Target, a transposase sequence: MRNYWYVSLSNRYPQPSQDDPSRIVLSIQIKNRYSIIEMTREATPIEIDGCKLRYCGHGVRNDENIQRNIRRYVR

Starting design, an antibody Fv: VH: QVQLVQSGAEVKKPGASVKVSCKAFGYDFTKFIIHWVRQAPGQGLEWVGWIYPNFGDTNYAQKFQGRVTMTRDTSISTAYMELSRLRSDDTAVYYCARETDDDFALGIWGQGTMVTVSS VL: DIQMTQSPSSVSASVGDRVTIACRASESVLKFVNWYQQRPGKAPQLLIYAAKNLHSGVPSRFSGSGSGTDFTLTINSLQPEDFATYYCQQDYDTTVTFGGGTKLEIK

This is the structural model for those sequences.
Amino acid sequence: MRNYWYVSLSNRYPQPSQDDPSRIVLSIQIKNRYSIIEMTREATPIEIDGCKLRYCGHGVRNDENIQRNIRRYVR
Amino acid sequence: QVQLVQSGAEVKKPGASVKVSCKAFGYDFTKFIIHWVRQAPGQGLEWVGWIYPNFGDTNYAQKFQGRVTMTRDTSISTAYMELSRLRSDDTAVYYCARETDDDFALGIWGQGTMVTVSS
Amino acid sequence: DIQMTQSPSSVSASVGDRVTIACRASESVLKFVNWYQQRPGKAPQLLIYAAKNLHSGVPSRFSGSGSGTDFTLTINSLQPEDFATYYCQQDYDTTVTFGGGTKLEIK
Repeated sequence: MRNYWYVSLSNRYPQPSQDDPSRIVLSIQIKNRYSIIEMTREATPIEIDGCKLRYCGHGVRNDENIQRNIRRYVR
Repeated sequence: QVQLVQSGAEVKKPGASVKVSCKAFGYDFTKFIIHWVRQAPGQGLEWVGWIYPNFGDTNYAQKFQGRVTMTRDTSISTAYMELSRLRSDDTAVYYCARETDDDFALGIWGQGTMVTVSS
Repeated sequence: DIQMTQSPSSVSASVGDRVTIACRASESVLKFVNWYQQRPGKAPQLLIYAAKNLHSGVPSRFSGSGSGTDFTLTINSLQPEDFATYYCQQDYDTTVTFGGGTKLEIK
């Protein structure tokens, strides 16, 4: 499944709601500073600002571009 | 016509600081990372770091950590690189460069700013 | 940091020749190597990104290949305007590094 990938620099991520209960697929915390976030839709401007999200691409989990783009912000 | 225009040449003495500017034209300045790359006379390219203008976050090469500061002013679409405690081996052309629309590769380059450090 | 080693440091060739320039990374960078051309007195220009993709406007005589640690830039049928210095660069790691450059001179 092709999802939307982000890195959160704030240790926060968008929370499910009654209107969008499946938007978050996976969140992995790295070095207590970063979360890798896979969403079933693009994040809204409010979510981007509120969680300090960096967009990393649209694709599958092992996509090389997405992995490189995530690596920019985490080690 | 996407373009980066840099400030003019600088001559500095050892121990001083220099601040080079890079003004962006023709695109949304906040959406793209700006890199700084330098080149000493007759030498190769050396990455200094990048700034993301939207949030102002930076990443510097280890060699420049503690001596370089990258900033931006989004109201005038301008990025800055300041290098402190200059020494003669900081003499170089300093380029700003923007990532392409499609990748992290550096597709758009400023014209370069010569910084000469001499006693 | 990931070191990028270019070879040769210089090469002499004639118009019409095929030239191959090598770049080796000290550890795997997957496909994430870019190639730049720099003519004397000018800013670098992007030729190839992600090992093999031609940047917009770059002539088809330029090609790139490789993955992991070993990468090549090939110029087929060298033209007079191709005499320049060429740099590889990785953008896989959090820190960016360039190769030392290869100067291509007319024989």

The site on the target is rich in arginine. Helices supply Ile48, Asp49, Glu64, Asn65, Arg68, Asn69, Arg71, Arg72 and Tyr73, a strand supplies Leu53 and Arg54, and loops supply Lys52 and Arg75. Binder residues are marked VH or VL, and unmarked residues belong to the target. Numbering runs sequentially along each chain. All structures and outcomes here are computed, and none is measured. The starting design is the first running best.

Would a variant with VH Asp57Gly and VL Asp93Thr be predicted to bind less well than the running best? The aspartates form salt bridges with Arg54 and Arg71, respectively.

Prediction: Yes, weaker binding is expected. The variant cannot be placed reliably on the target. Losing two charge pairs is a likely cause, though their effects cannot be separated.

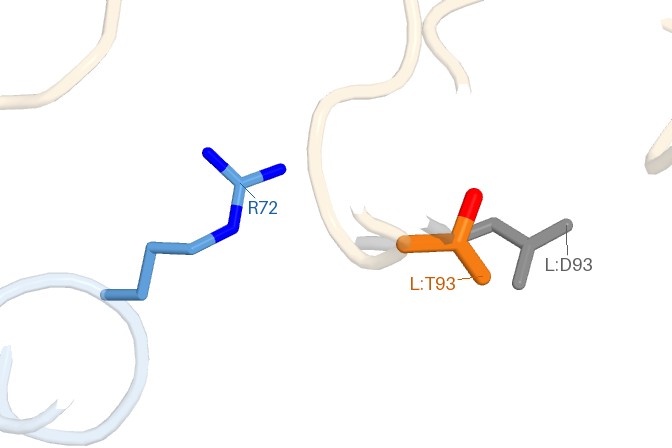
VL Asp93Thr is shown with target Arg72, with the old side chain gray, the new one orange and the target blue. Throughout, dashed lines are the polar contacts of just the one model drawn; the text counts only contacts that most of the models share.

Could VH Glu99Gln give the binder a tighter predicted hold? This CDR-H3 glutamate forms a salt bridge with Arg72.

Prediction: No, a looser hold is expected, and no dependable binding geometry emerges. Glutamine is about the size of glutamate but neutral, which suggests that the charge matters.

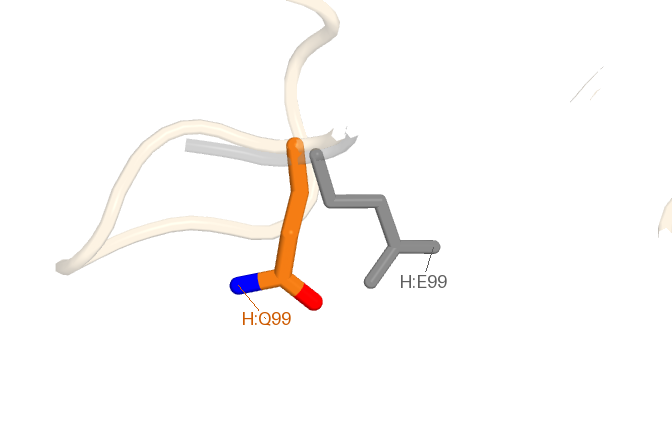
VH Glu99Gln is shown with no target residues drawn.

Assess whether VH His35Trp with VL Asp91Gln damages modelled binding. The histidine only grazes Arg72, while the aspartate forms a salt bridge with Arg68.

Prediction: It does; modelled binding suffers. The new contacts are uncertain. Tryptophan may crowd the interface, glutamine may leave Arg68 short of a counter-charge, or both.

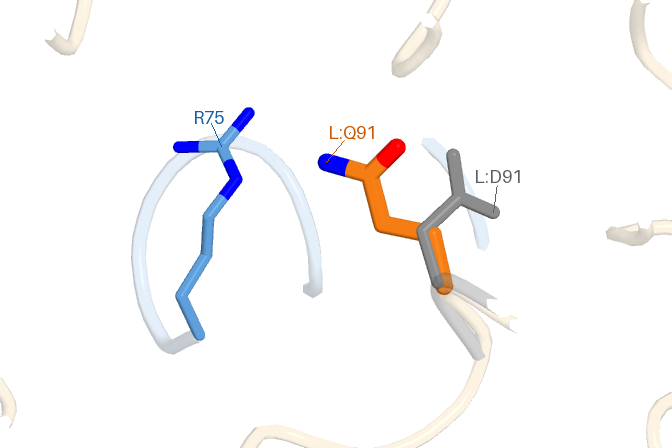
VL Asp91Gln is shown with target Arg75.

Tell me plainly whether VL Tyr92Glu with VL Asp93Trp helps or harms predicted binding. In CDR-L3, the tyrosine rests against Arg68 and Arg71, and the aspartate pairs with Arg71.

Prediction: It harms, and the binder's position becomes unclear. Net charge is unchanged, so the placement of the acid and the aromatic ring probably matters.

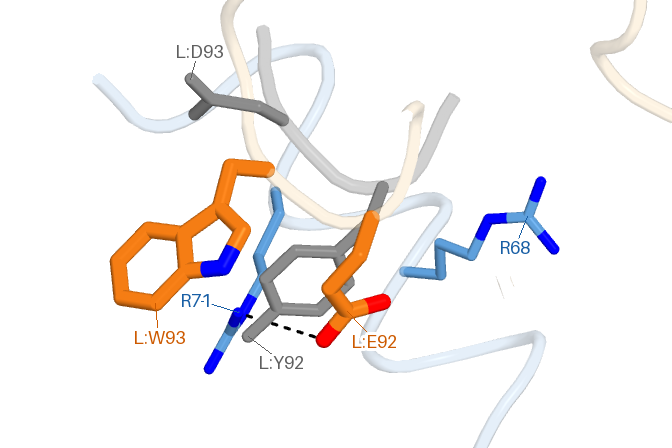
VL Tyr92Glu and VL Asp93Trp are shown with target Arg68 and Arg71.

If VH Glu99Asp and VL Asp91Glu were made, would computed binding suffer? The original acids form salt bridges with Arg72 and Arg68, respectively.

Prediction: Yes, it is expected to suffer, with no trustworthy arrangement of the complex. Both charges survive, but one side chain shortens and the other lengthens, suggesting that at least one bridge depends on reach.

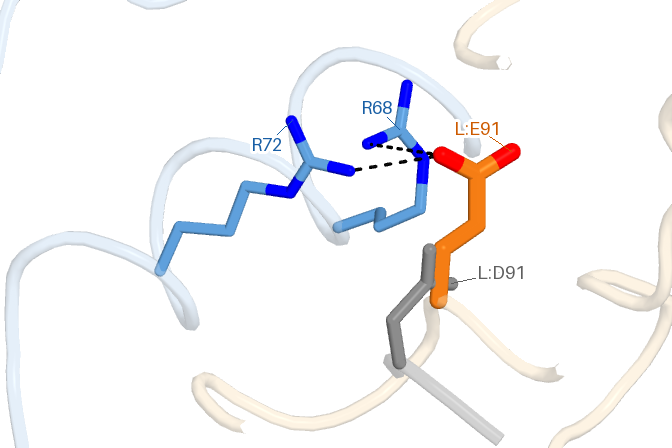
VL Asp91Glu is shown with target Arg68 and Arg72.

What consequence does VH Glu99Asp with VL Phe32Leu have for predicted binding? The glutamate pairs with Arg72, and the CDR-L1 phenylalanine lies against Glu64, Asn65 and Arg68.

Prediction: Computed binding becomes weaker, so the starting design remains the running best. The new contacts cannot be read reliably. The shorter acid may fall short of Arg72, or leucine may cover the helix less well than a flat ring.

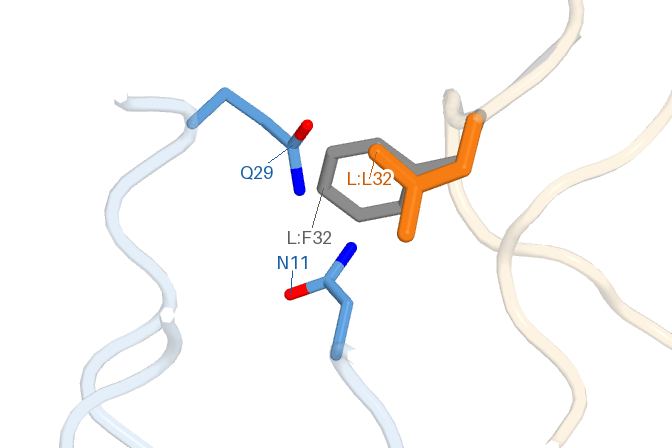
VL Phe32Leu is shown with target Asn11 and Gln29.

Would a variant with VH Asn54Tyr and VL Leu30Lys be predicted to bind less well than the running best? The CDR-H2 asparagine has no consistent target contact, and the leucine touches Glu64.

Prediction: No; better binding is expected, and both replacements are carried forward. VH Tyr54 packs against Ile48 and Asp49 and hydrogen-bonds to Asp49, while VH Tyr52 gains contact with Tyr73. VL Lys30 only brushes Glu64. The longer reach of tyrosine is a plausible explanation, but neither replacement is tested alone.

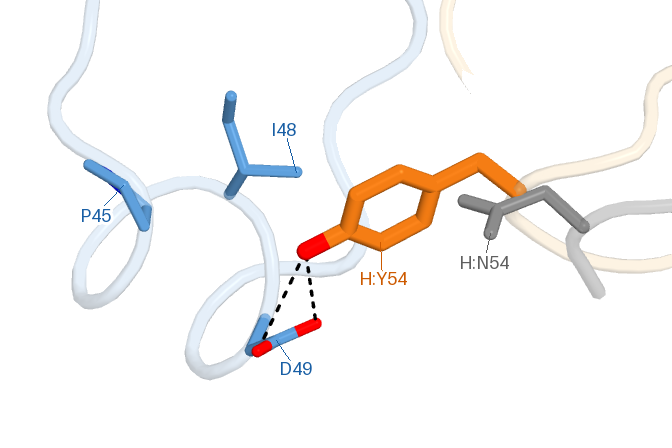
VH Asn54Tyr is shown with target Pro45, Ile48 and Asp49.

Could VH Phe55Tyr give the binder a tighter modelled hold? In the running best, this phenylalanine nestles against Ile48, Lys52, Leu53 and Arg54.

Prediction: No, a looser hold is expected. VH Tyr55 keeps only Ile48 and Arg54, and neighbouring VH Tyr54 loses its packing against Ile48 and Asp49. The added hydroxyl probably fits poorly here and shifts both rings.

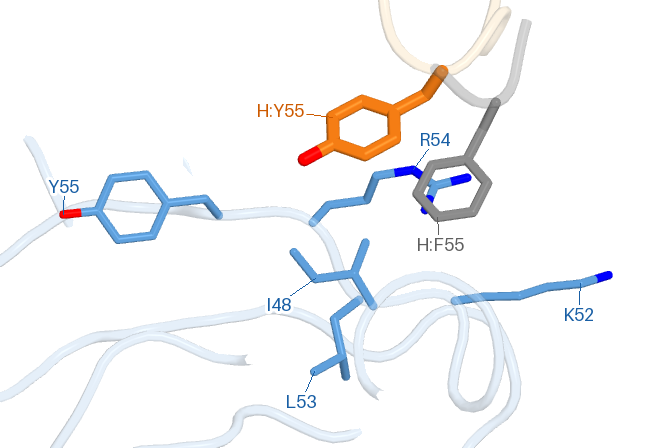
VH Phe55Tyr is shown with target Ile48, Lys52, Leu53, Arg54 and Tyr55.

Assess whether VL Thr94Pro damages predicted binding. In the running best, this CDR-L3 threonine touches Arg75.

Prediction: It doesn't; predicted binding improves, and the replacement joins the running best. Proline keeps the Arg75 contact and adds Arg71. Its ring may suit the aliphatic stems of these arginines, and its restricted backbone may steady the loop.

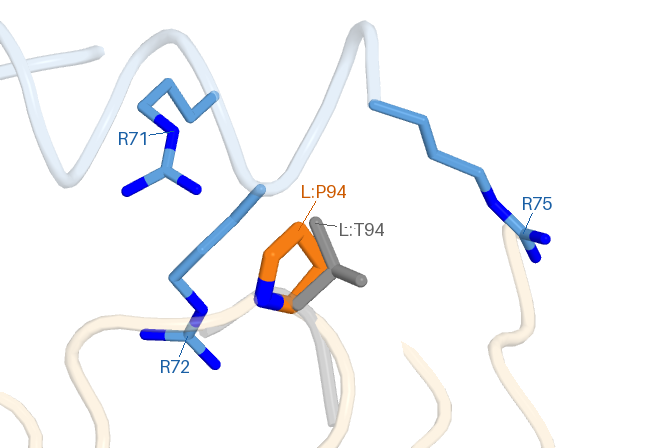
VL Thr94Pro is shown with target Arg71, Arg72 and Arg75.

Tell me plainly whether VH Tyr52Phe with VH Phe55Asn helps or harms computed binding. The tyrosine contacts Arg54 and Tyr73, and the phenylalanine contacts Ile48, Lys52, Leu53 and Arg54.

Prediction: It harms greatly, leaving no credible placement of the binder. Small, polar asparagine probably cannot replace the packing of phenylalanine, although losing the hydroxyl at VH position 52 may contribute.

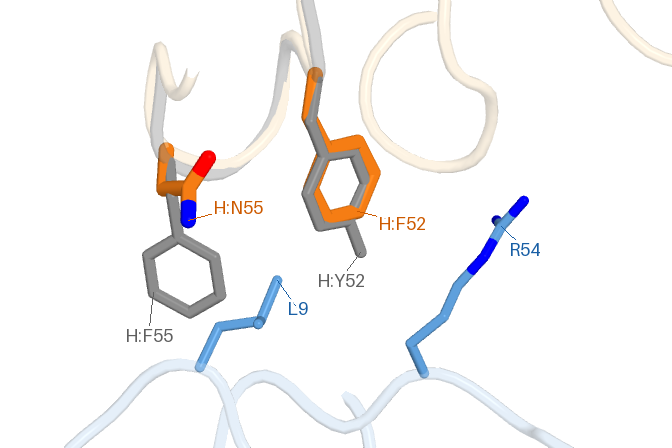
VH Tyr52Phe and VH Phe55Asn are shown with target Leu9 and Arg54.

If VL Asp91Glu were made alone, would modelled binding suffer? The aspartate forms a salt bridge with Arg68.

Prediction: Yes, it is expected to suffer badly. Glutamate still bridges to Arg68, but VH Asp103 loses its own bridge to that arginine. The extra methylene seems to disturb an arrangement in which acids from both chains share Arg68.

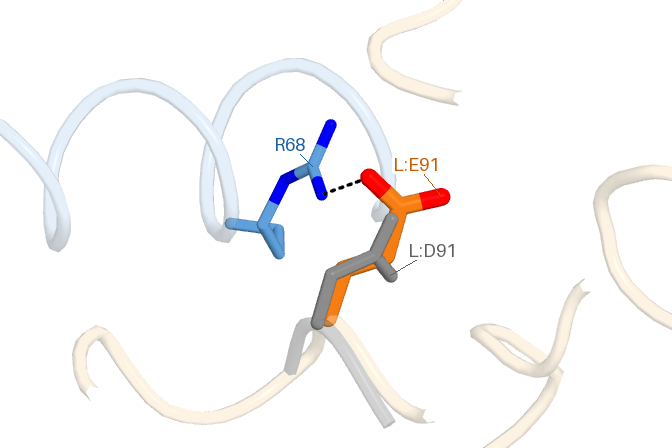
VL Asp91Glu is shown with target Arg68.

What consequence does VL Asp91Arg with VL Pro94Glu have for predicted binding? The aspartate pairs with Arg68, and the proline lies against Arg71 and Arg75.

Prediction: Computed binding becomes much weaker, and the geometry is uncertain. A positive charge facing Arg68 is likely to be repelled, and removing proline may sacrifice packing and loop rigidity.

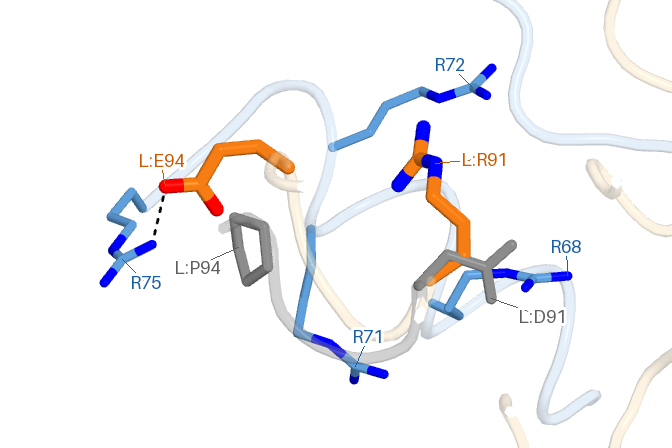
VL Asp91Arg and VL Pro94Glu are shown with target Arg68, Arg71, Arg72 and Arg75.

Would a variant with VH Tyr54Asp and VH Phe104Tyr be predicted to bind less well than the running best? VH Tyr54 contacts Ile48 and Asp49, hydrogen-bonding to the latter, and VH Phe104 in CDR-H3 rests on Arg68, Asn69 and Arg72.

Prediction: No, comparable binding is expected, and the running best is unchanged. VH Asp54 trades the tyrosine's contacts for a salt bridge with target Arg54. VH Tyr104 keeps the ring's packing and adds a hydrogen bond to Asn69. Elsewhere, VH Trp50 gains contact with Tyr73, VH Asp57 with Leu9 and VL Tyr92 with Arg68, while VH Phe55 loses Leu53. Gains and losses may roughly cancel.

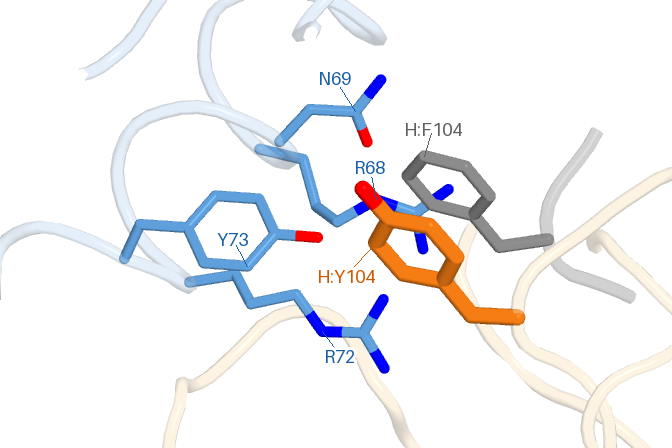
VH Phe104Tyr is shown with target Arg68, Asn69, Arg72 and Tyr73.

Could VH Phe104Gln with VL Asp91Trp give the binder a tighter predicted hold? The phenylalanine covers Arg68, Asn69 and Arg72, and the aspartate pairs with Arg68.

Prediction: No, a far looser hold is expected. Both new residues make backbone hydrogen bonds with Arg68, the tryptophan packs against Arg68 and Arg72, and VL Pro94 gains Arg72. However, the VL Asp91 salt bridge is gone, and VH Asp103 exchanges its bridge for a backbone hydrogen bond. The added contacts apparently cannot make up for Arg68 losing both charge partners.

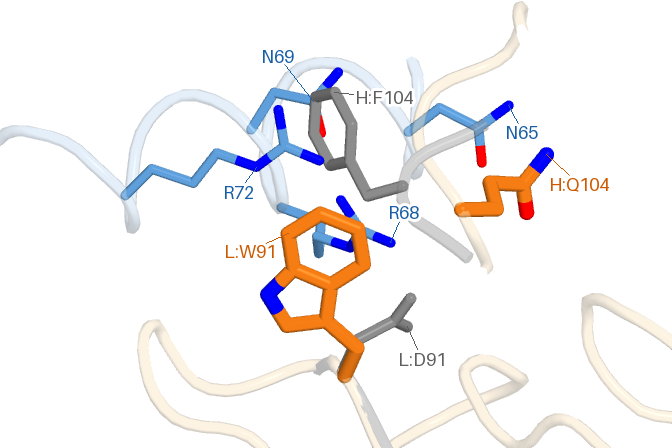
VH Phe104Gln and VL Asp91Trp are shown with target Asn65, Arg68, Asn69 and Arg72.

Assess whether VH Tyr52Glu with VH Phe104Pro damages modelled binding. The tyrosine touches Arg54 and Tyr73, and the phenylalanine touches Arg68, Asn69 and Arg72.

Prediction: It doesn't; modelled binding improves, and both replacements are kept. VH Glu52 makes only a glancing contact with Tyr73, and VH Pro104 lies against Arg68 and Arg72. These reduced contacts do not explain the gain. Extra negative charge near a basic surface or a stiffer CDR-H3 could contribute, but neither replacement is isolated.

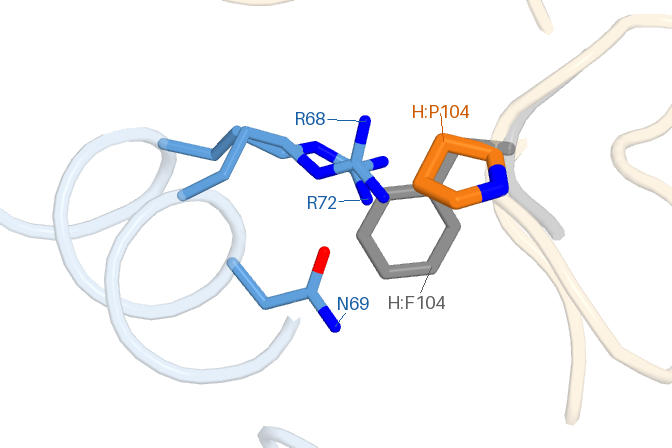
VH Phe104Pro is shown with target Arg68, Asn69 and Arg72.

The best design overall: VH: QVQLVQSGAEVKKPGASVKVSCKAFGYDFTKFIIHWVRQAPGQGLEWVGWIEPYFGDTNYAQKFQGRVTMTRDTSISTAYMELSRLRSDDTAVYYCARETDDDPALGIWGQGTMVTVSS VL: DIQMTQSPSSVSASVGDRVTIACRASESVKKFVNWYQQRPGKAPQLLIYAAKNLHSGVPSRFSGSGSGTDFTLTINSLQPEDFATYYCQQDYDPTVTFGGGTKLEIK

It carries VH Tyr52Glu, VH Asn54Tyr, VH Phe104Pro, VL Leu30Lys and VL Thr94Pro. It is predicted to bind far better than the starting design, and its interface is modelled with confidence.

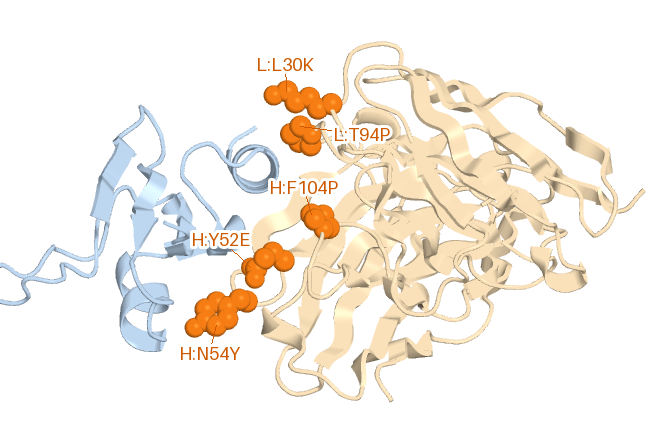
The whole final complex is shown with the target pale blue, the binder pale orange and the side chains that differ from the start as orange spheres.

The predictions favor a binder that meets this target's arginines with well-placed acids: VL Asp91 and VH Asp103 sharing Arg68, VH Glu99 at Arg72, and VH Asp57 at Arg54. Around these they favor aromatic packing, with VH Phe55 against Ile48 and Lys52 through Arg54, VH Trp50 against Arg72 and Tyr73, VL Phe32 against Glu64, Asn65 and Arg68, and VL Tyr92 against Arg71. VH Tyr54 extends the interface to Asp49, although aspartate there does comparably when paired with VH Tyr104. Hydrogen bonds from VH Asn59 and VL Thr95 to Arg75, and from VL Lys31 to Asn65, complete the modelled interface.

Proline is favored at VL position 94, and also at VH position 104 when accompanied by VH Glu52, so neither of those VH positions requires an aromatic ring. The predictions argue against neutralizing VH Glu99, making VH Phe55 more polar, or replacing VL Asp91, even with glutamate.